# Reading the interface of a minibinder for a THUMP domain

The starting design was a 93-residue minibinder that laid one strand along a strand of its target, with helices resting on either side. That target was the THUMP domain of ribosomal RNA large subunit methyltransferase K/L from Pseudomonas paraeruginosa. All structures and outcomes here were computed, and none came from an experiment.

Target sequence: VAYRLCLWSRLANRVLLVLARFPVENAESMYLAVHAVNWEDHLDAGGTLAVEFSGKGSGIDNTHFGALKVKDAIVDNLRERSGRRPSVDKVNPDVRVHLHLDRGQATLSLDL

Starting design: SREEARIYREAIREITEEVSRAKGLPPQEFLEVQIVPDSELESRNYPGFGVDIDDPDLEFEALRKLVRYLRRSPAASRIAERVLRKYGIEIDQ

The two are predicted to dock like this:
Amino acid sequence: VAYRLCLWSRLANRVLLVLARFPVENAESMYLAVHAVNWEDHLDAGGTLAVEFSGKGSGIDNTHFGALKVKDAIVDNLRERSGRRPSVDKVNPDVRVHLHLDRGQATLSLDL
Amino acid sequence: SREEARIYREAIREITEEVSRAKGLPPQEFLEVQIVPDSELESRNYPGFGVDIDDPDLEFEALRKLVRYLRRSPAASRIAERVLRKYGIEIDQ
Repeated sequence: VAYRLCLWSRLANRVLLVLARFPVENAESMYLAVHAVNWEDHLDAGGTLAVEFSGKGSGIDNTHFGALKVKDAIVDNLRERSGRRPSVDKVNPDVRVHLHLDRGQATLSLDL
Repeated sequence: SREEARIYREAIREITEEVSRAKGLPPQEFLEVQIVPDSELESRNYPGFGVDIDDPDLEFEALRKLVRYLRRSPAASRIAERVLRKYGIEIDQ
């Protein structure tokens, strides 16, 4: 096996399906951008999700706060569209969402 | 294997094209999927990190995960079930 395979097996890898990229000026602009995604395409409104946030900037310096803001945007979208609310399940969610913030740019992905 | 990966890629392409067509959208020819180490999520090049996947086993695992997602996606699940059956693909529950 080539050493490229060894390097990959030594790195814990995520498989991310990119949904959107957008600028982030502050927590509110991030919320609005995440809220604009059509979340009913990706999970049932009565399903479960978990949100992770990585990176920093644009006034968002706490990953827990960032993850909560993203989660709020998703939940609000699904409630507004369907009248139902997804639940949080950190162990075995139906959908894992990741937002990475770097130098004012967010990459919003599903962690598969 | 390379052959299994090719079959999965073809099935995924057909699913995404048909989902787009069902929604009245232009055909979507690809999905952007990134393999990212946990330690690199804060890296200087994460959003633009272009790592060629030249390992058929690693690619196949990513494609299996993508198929599993498509089977559960409300937008894609019905189409995915039909197309995956057409290609003879069965995924563990």

Binder residues E32, Q34 and V36 made backbone hydrogen bonds with target V18, L16 and R14, respectively. The binder's third helix covered a hydrophobic patch formed by target V15, L17, L110 and L112. Salt bridges joined binder K23 to target D41 and binder D38 to target R14.

## The third helix and the hydrophobic patch

The first mutant was Q28D+Y69H. Binder Q28, in a loop, had no stable target contact, while Y69, on the third helix, lay against target L17, L110 and L112 and hydrogen-bonded to H42. Predicted affinity decreased, and the starting design stayed. D28 found no partner and H69 kept only target L112, suggesting that the smaller ring covered the patch less well in this setting.

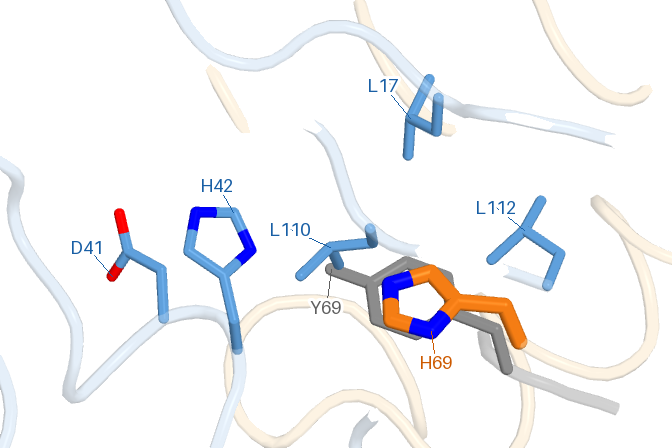
Y69H beside target L17, H42, L110 and L112, with the old side chain gray, the new one orange and target residues blue. Only one of the repeated predictions is pictured each time, with dashes for its possible hydrogen bonds; the text goes by what most predictions agree on, which may be fewer bonds.

R44Y+Y69T+S73Y changed the same tyrosine and two loop residues: R44, which grazed target D102, and S73, which hydrogen-bonded to the backbone of target D41. It scored far below the start. The binder could not be placed reliably, so its contacts offered no explanation.

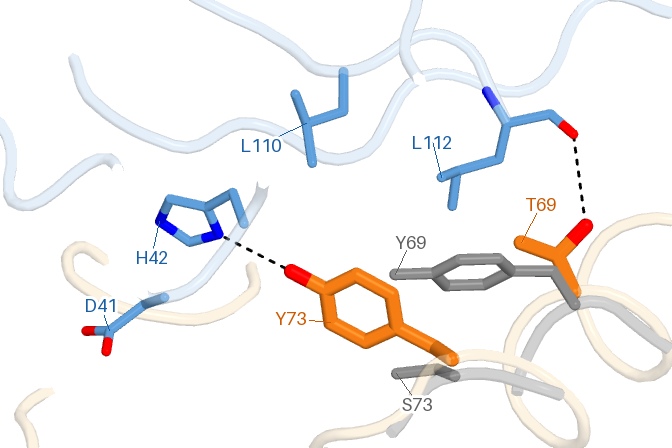
Y69T and S73Y near target D41, H42, L110 and L112, with the old binder laid onto the new pose.

In E32F+D55I+Y69S, the tyrosine was replaced along with D55, a free loop residue, and E32, which touched target V18 and formed a salt bridge with R21. Predicted affinity probably decreased, and the mutant was dropped. The binder shifted, with F32 keeping the strand pairing and I55 reaching target W8. Those contacts may not have made up for the lost salt bridge and serine's faint contact with the patch.

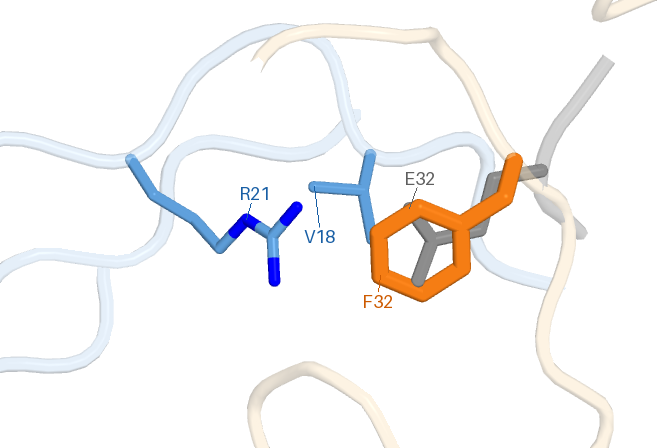
E32F with target V18 and R21.

Next came L31I+I53V+K65L. In the binder's loops, L31 touched target L17 and I53 had no partner, while K65 on the third helix lay against target V15 and L112. The mutant scored about level with the start and was not kept. In a shifted pose, I31 and V53 met the first residues of the target chain. L65 retained lysine's contacts, which suggests they relied on the hydrocarbon part of the side chain.

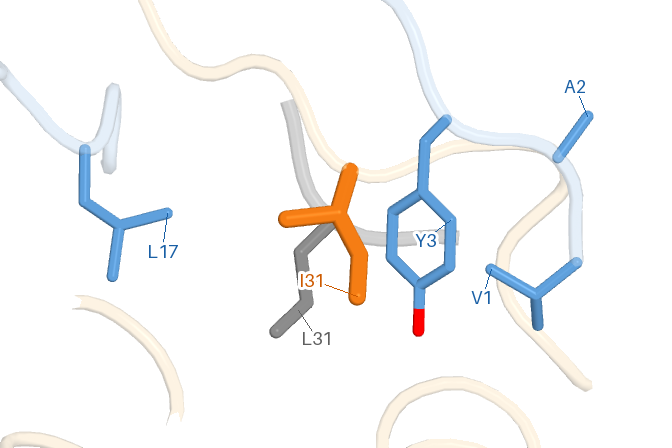
L31I with target V1, A2, Y3 and L17.

K23R+Y69H altered the first-helix lysine that paired with target D41, together with the tyrosine on the patch. This was expected to be a much weaker binder than the start. R23 preserved the salt bridge, but H69 again held only target L112. Thinner coverage of the patch was a plausible cause, though the arginine could have contributed.

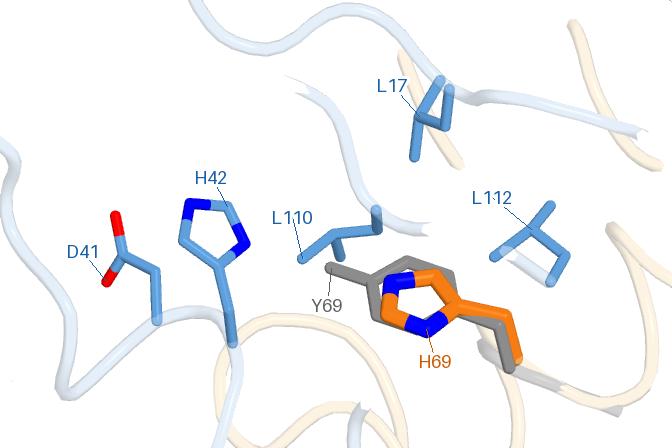
Y69H among target L17, D41, H42, L110 and L112.

## The loops and helices flanking the strand

E29Q+R44G+E61D involved three peripheral positions. Loop residue E29 and third-helix E61 had no lasting contacts, and R44 only brushed target D102. Predicted affinity increased greatly, making this the best design so far. The new residues touched lightly: Q29 at target L19 and A20, G44 at H100, and D61 at V15. Elsewhere, binder L31 settled against target L19, and R72 left target D94 for H42 and the D41 backbone. Glycine's flexibility may have helped the binder settle, but no mutation was tested alone.

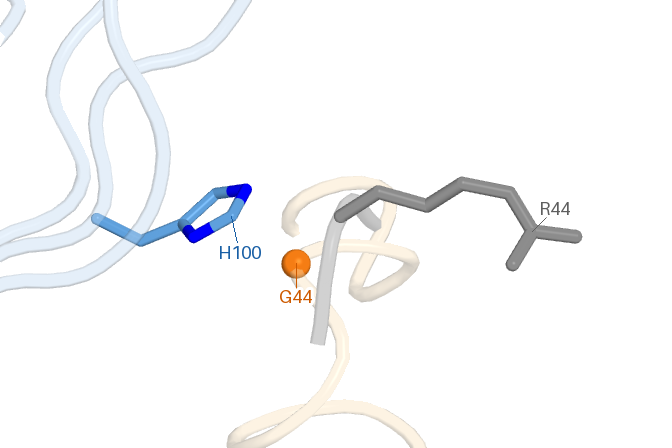
R44G near target H100, with the old binder superimposed on the new pose.

On that background, Q29F+L31V+L66I changed the two loop residues beside target L19, plus third-helix L66, which skimmed target L17 and L112. It scored far below the best design so far. F29 made no stable contact, I66 hardly reached target L112, and V31 sat on L17 instead of L19. The shorter, branched valine may have seated the loop less well.

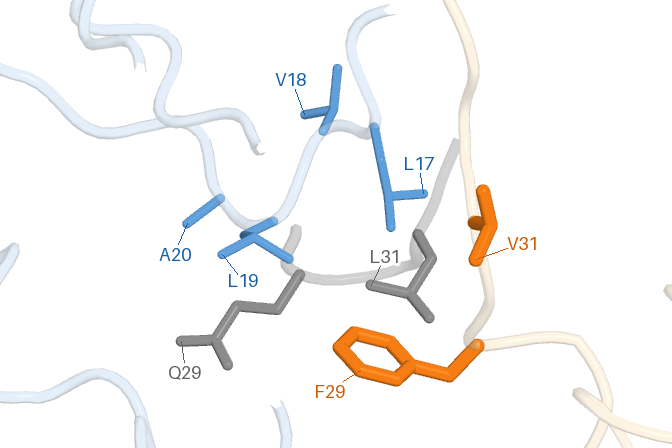
L31V and Q29F with target L17, V18, L19 and A20.

Y69M+R72N replaced the tyrosine on the patch and its helix neighbor R72, which contacted target D41 and H42 and formed a salt bridge with D44. Predicted affinity decreased sharply. No trustworthy pose emerged, leaving the loss of the ring as only one possible cause.

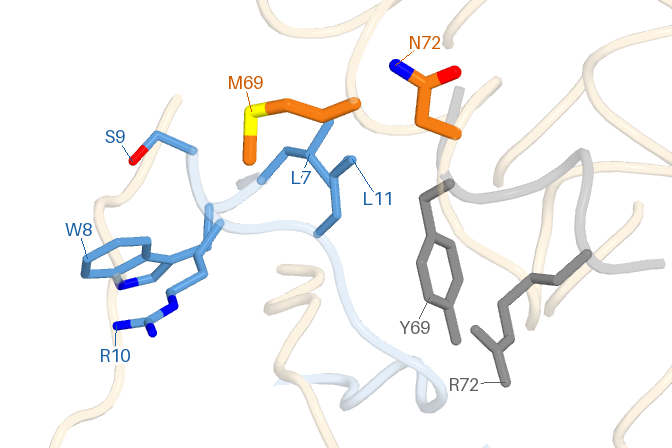
Y69M and R72N with target L7 through L11, the old binder laid onto the new pose.

Q28D+Y69H was then tried on the newer background, where Q28 lightly touched target A20 and R21 and Y69 retained its original contacts. The mutant scored above the best design so far and replaced it. D28 made a backbone hydrogen bond with target R21, while H69 hydrogen-bonded to target H42 and nestled against H42, L110 and L112. The same pair had lowered predicted affinity in the starting design, so its effect depended on E29Q+R44G+E61D, which perhaps positioned both residues better.

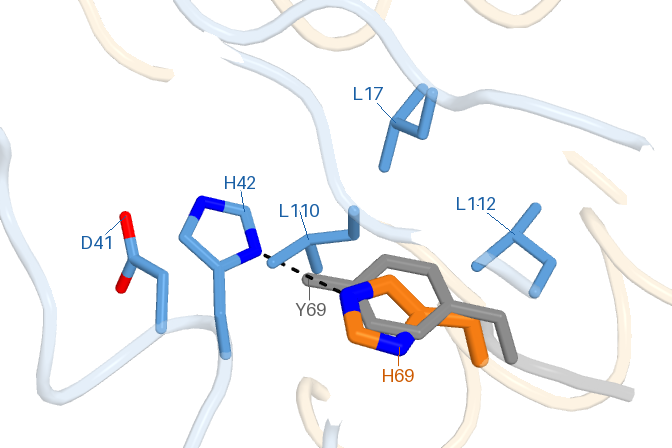
Y69H shown with target L17, D41, H42, L110 and L112.

## The paired strand and nearby loops

L31W+V33F+D38Y introduced three aromatic residues. L31 had rested on target L19, V33 had grazed V15 through L17, and second-helix D38 had bonded to the A12 backbone and paired with R14. The result was expected to be a far weaker binder. The pose moved, W31 and F33 both met target L17, and Y38 kept A12 but lost R14. Added bulk around the strand may have displaced the binder.

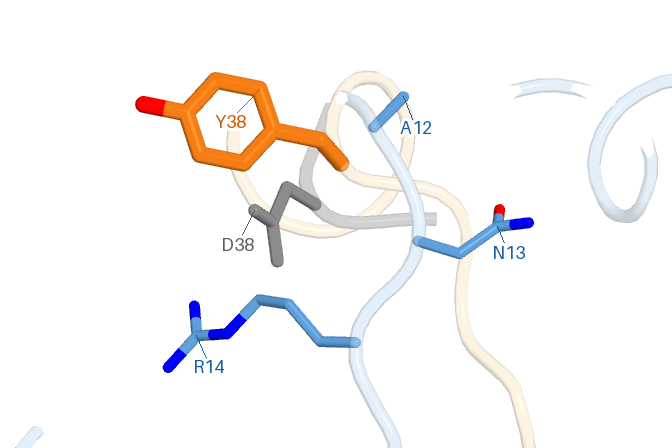
D38Y with target A12, N13 and R14.

K23R+F30R+F49R changed the partner of target D41 and two loop phenylalanines: F30, just touching target V18, and F49, lying against R21. Predicted affinity fell steeply. R23 kept its salt bridge, but neither loop arginine found a partner, and the shifted binder lost contacts at target A12, L16 and L19. The contacts did not single out a responsible mutation.

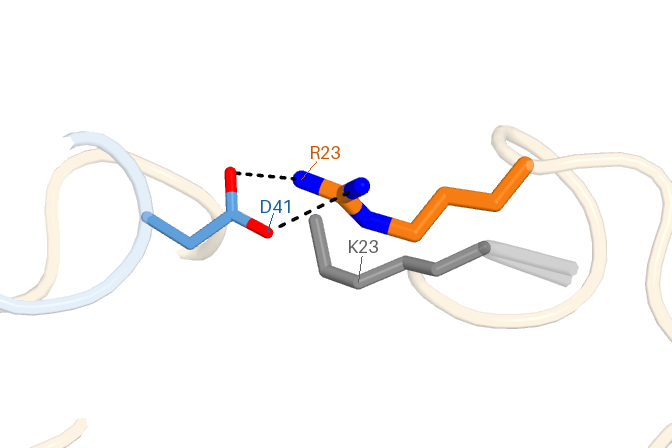
K23R with target D41.

P47N+F49R+V51L stayed within one loop, and of the three only F49 had a contact, at target R21. Predicted affinity was essentially unchanged, and the mutant was set aside. N47 and R49 were unengaged, while L51 reached target R4 and W8, possibly offsetting the lost phenylalanine contact.

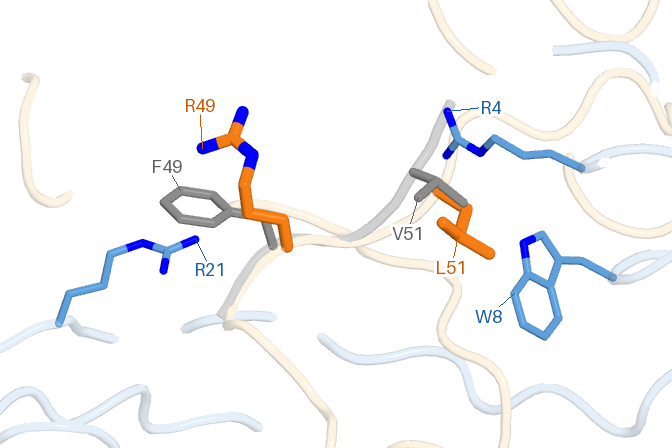
V51L and F49R with target R4, W8 and R21.

V33W+V36Q+R72H altered the lightly engaged V33, its strand neighbor V36, which bonded to target R14 and touched L16, and R72, which spanned target E40 through D44. It scored far below the best design so far and gave no dependable pose. Valine favors strands, so replacing two might have disturbed the pairing.

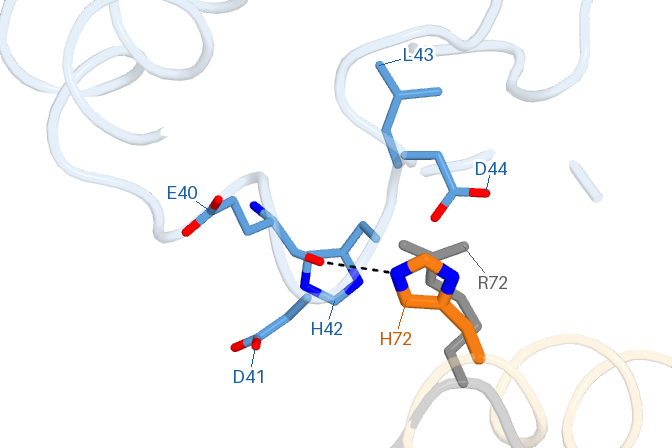
R72H with target E40 through D44.

F30R+E42R+D52R added three arginines. F30 had brushed target V18, while second-helix E42 and loop residue D52 had no regular partners. Predicted affinity increased slightly, and all three were carried forward. R30 grazed target V18 and L19, R42 grazed R14, and R52 stayed free. The gain may have been indirect, since binder Q29 now bonded to the target A36 backbone and binder Y46 reached target T107.

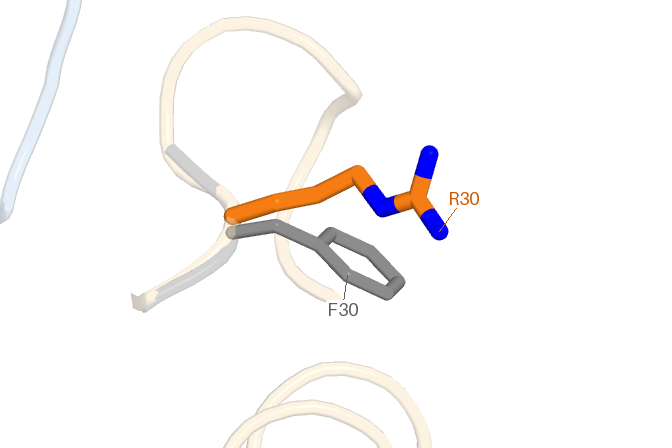
F30R, with no target residue close enough to be drawn.

## The polar rim

D38A+R72M removed two charges. D38 had formed a salt bridge with target R14, and R72 had hydrogen-bonded to the backbone of target E40, D41 and L43. The mutant scored on a par with the best design so far, which stayed. A38 kept the backbone bond to target A12, and M72 lay against H42, L43 and D44. Packing and backbone contact apparently sufficed here.

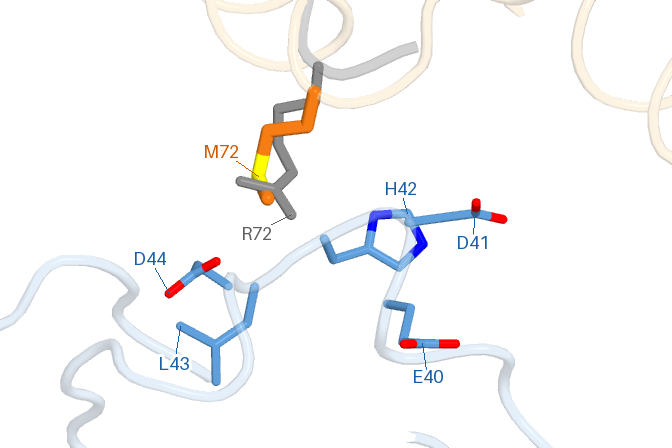
R72M beside target E40 through D44.

I35E+G48Q changed a strand residue touching target N13 and a loop glycine whose backbone bonded to target R21. Predicted affinity held steady, and neither mutation was kept. E35 only skimmed target R14, while Q48 preserved the R21 bond, presumably because it needed no particular side chain.

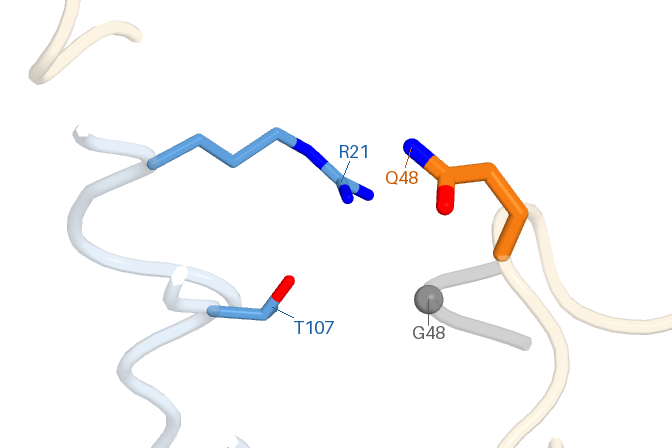
G48Q with target R21 and T107.

Y46Q+R72N replaced R72 and a loop tyrosine that lay against target L16, H100 and T107. It was expected to be about as strong a binder and was not adopted. Q46 stayed on target H100 and hydrogen-bonded to T107, whereas N72 lost contact altogether. A new contact between binder R42 and target Y3 may have compensated.

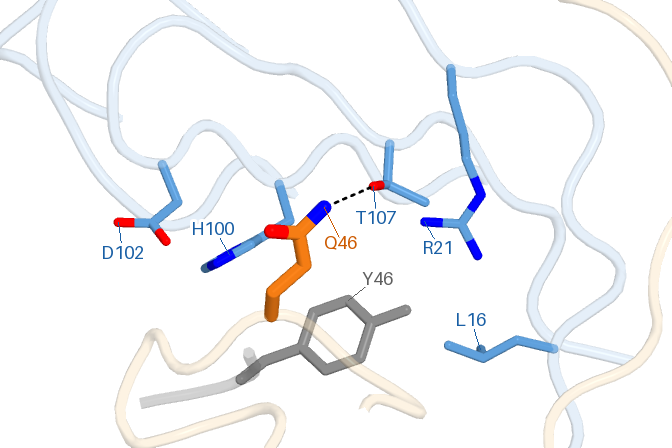
Y46Q with target L16, H100 and T107.

In R42Y+D55L+R72H, R72 changed alongside two residues that faintly touched target R14 and S9, respectively. Predicted affinity hardly moved, so the best design so far stood. Y42 remained marginal, H72 kept only target H42, and L55 met L5 and W8. Added hydrophobic contact may have balanced the lost hydrogen bonds.

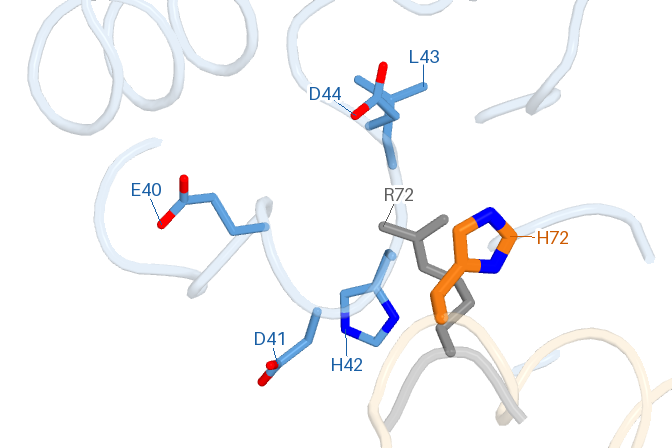
R72H alongside target E40, D41, H42, L43 and D44.

Q34E+D55N+D61N changed Q34, which paired with target L16 and touched V18, along with D55 near target S9 and D61, now in a salt bridge with target R10. It scored about the same and was not retained. E34 kept its strand contacts and paired with target R21, N55 rested on S9, and N61 lost R10. One salt bridge seemed to have been traded for another.

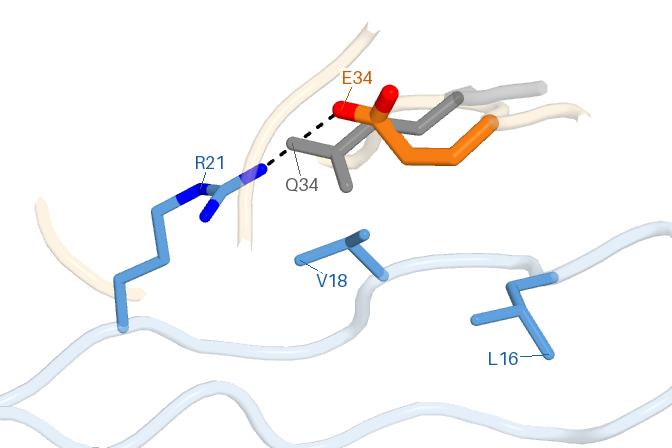
Q34E with target L16, V18 and R21.

## The whole interface

The best design overall combined E29Q+R44G+E61D, Q28D+Y69H and F30R+E42R+D52R. It was expected to be a far stronger binder than the start, and its interface was predicted with confidence.

Final design: SREEARIYREAIREITEEVSRAKGLPPDQRLEVQIVPDSELRSGNYPGFGVRIDDPDLEFDALRKLVRHLRRSPAASRIAERVLRKYGIEIDQ

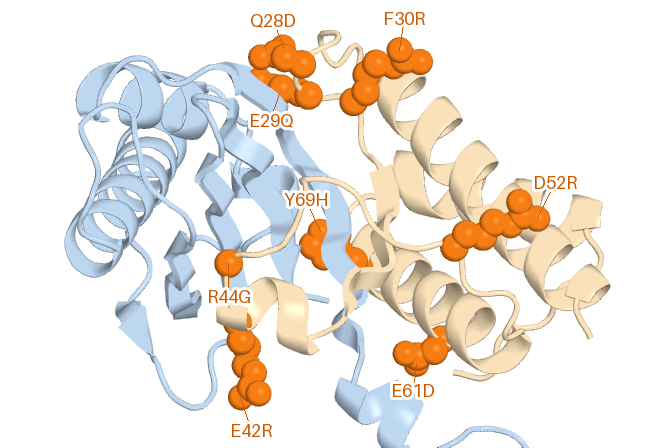
The final complex, with the target pale blue, the binder pale orange and side chains that differ from the start as orange spheres.

The predictions favored a binder that paired its backbone at positions 32, 34 and 36 with target V18, L16 and R14, extended by bonds from 28 to target R21 and from 38 to A12. Moderately sized hydrophobic side chains accompanied this pairing: binder L31 on target L19, and V36 and L41 on L16. On the third helix, small A62 and long K65 covered target V15. Position 69 did best with a ring that could both touch the leucine patch and hydrogen-bond to target H42, which histidine managed only after other positions had changed.

The rim was more tolerant, with replacements at binder positions 38, 46, 61 and 72 each appearing in a mutant of unchanged predicted affinity. The predictions argued against non-aromatic residues at 69, large aromatics at 33, and arginine in place of the K23 that paired with target D41. Each of those was tried only alongside other mutations, so the warnings rest on recurring patterns.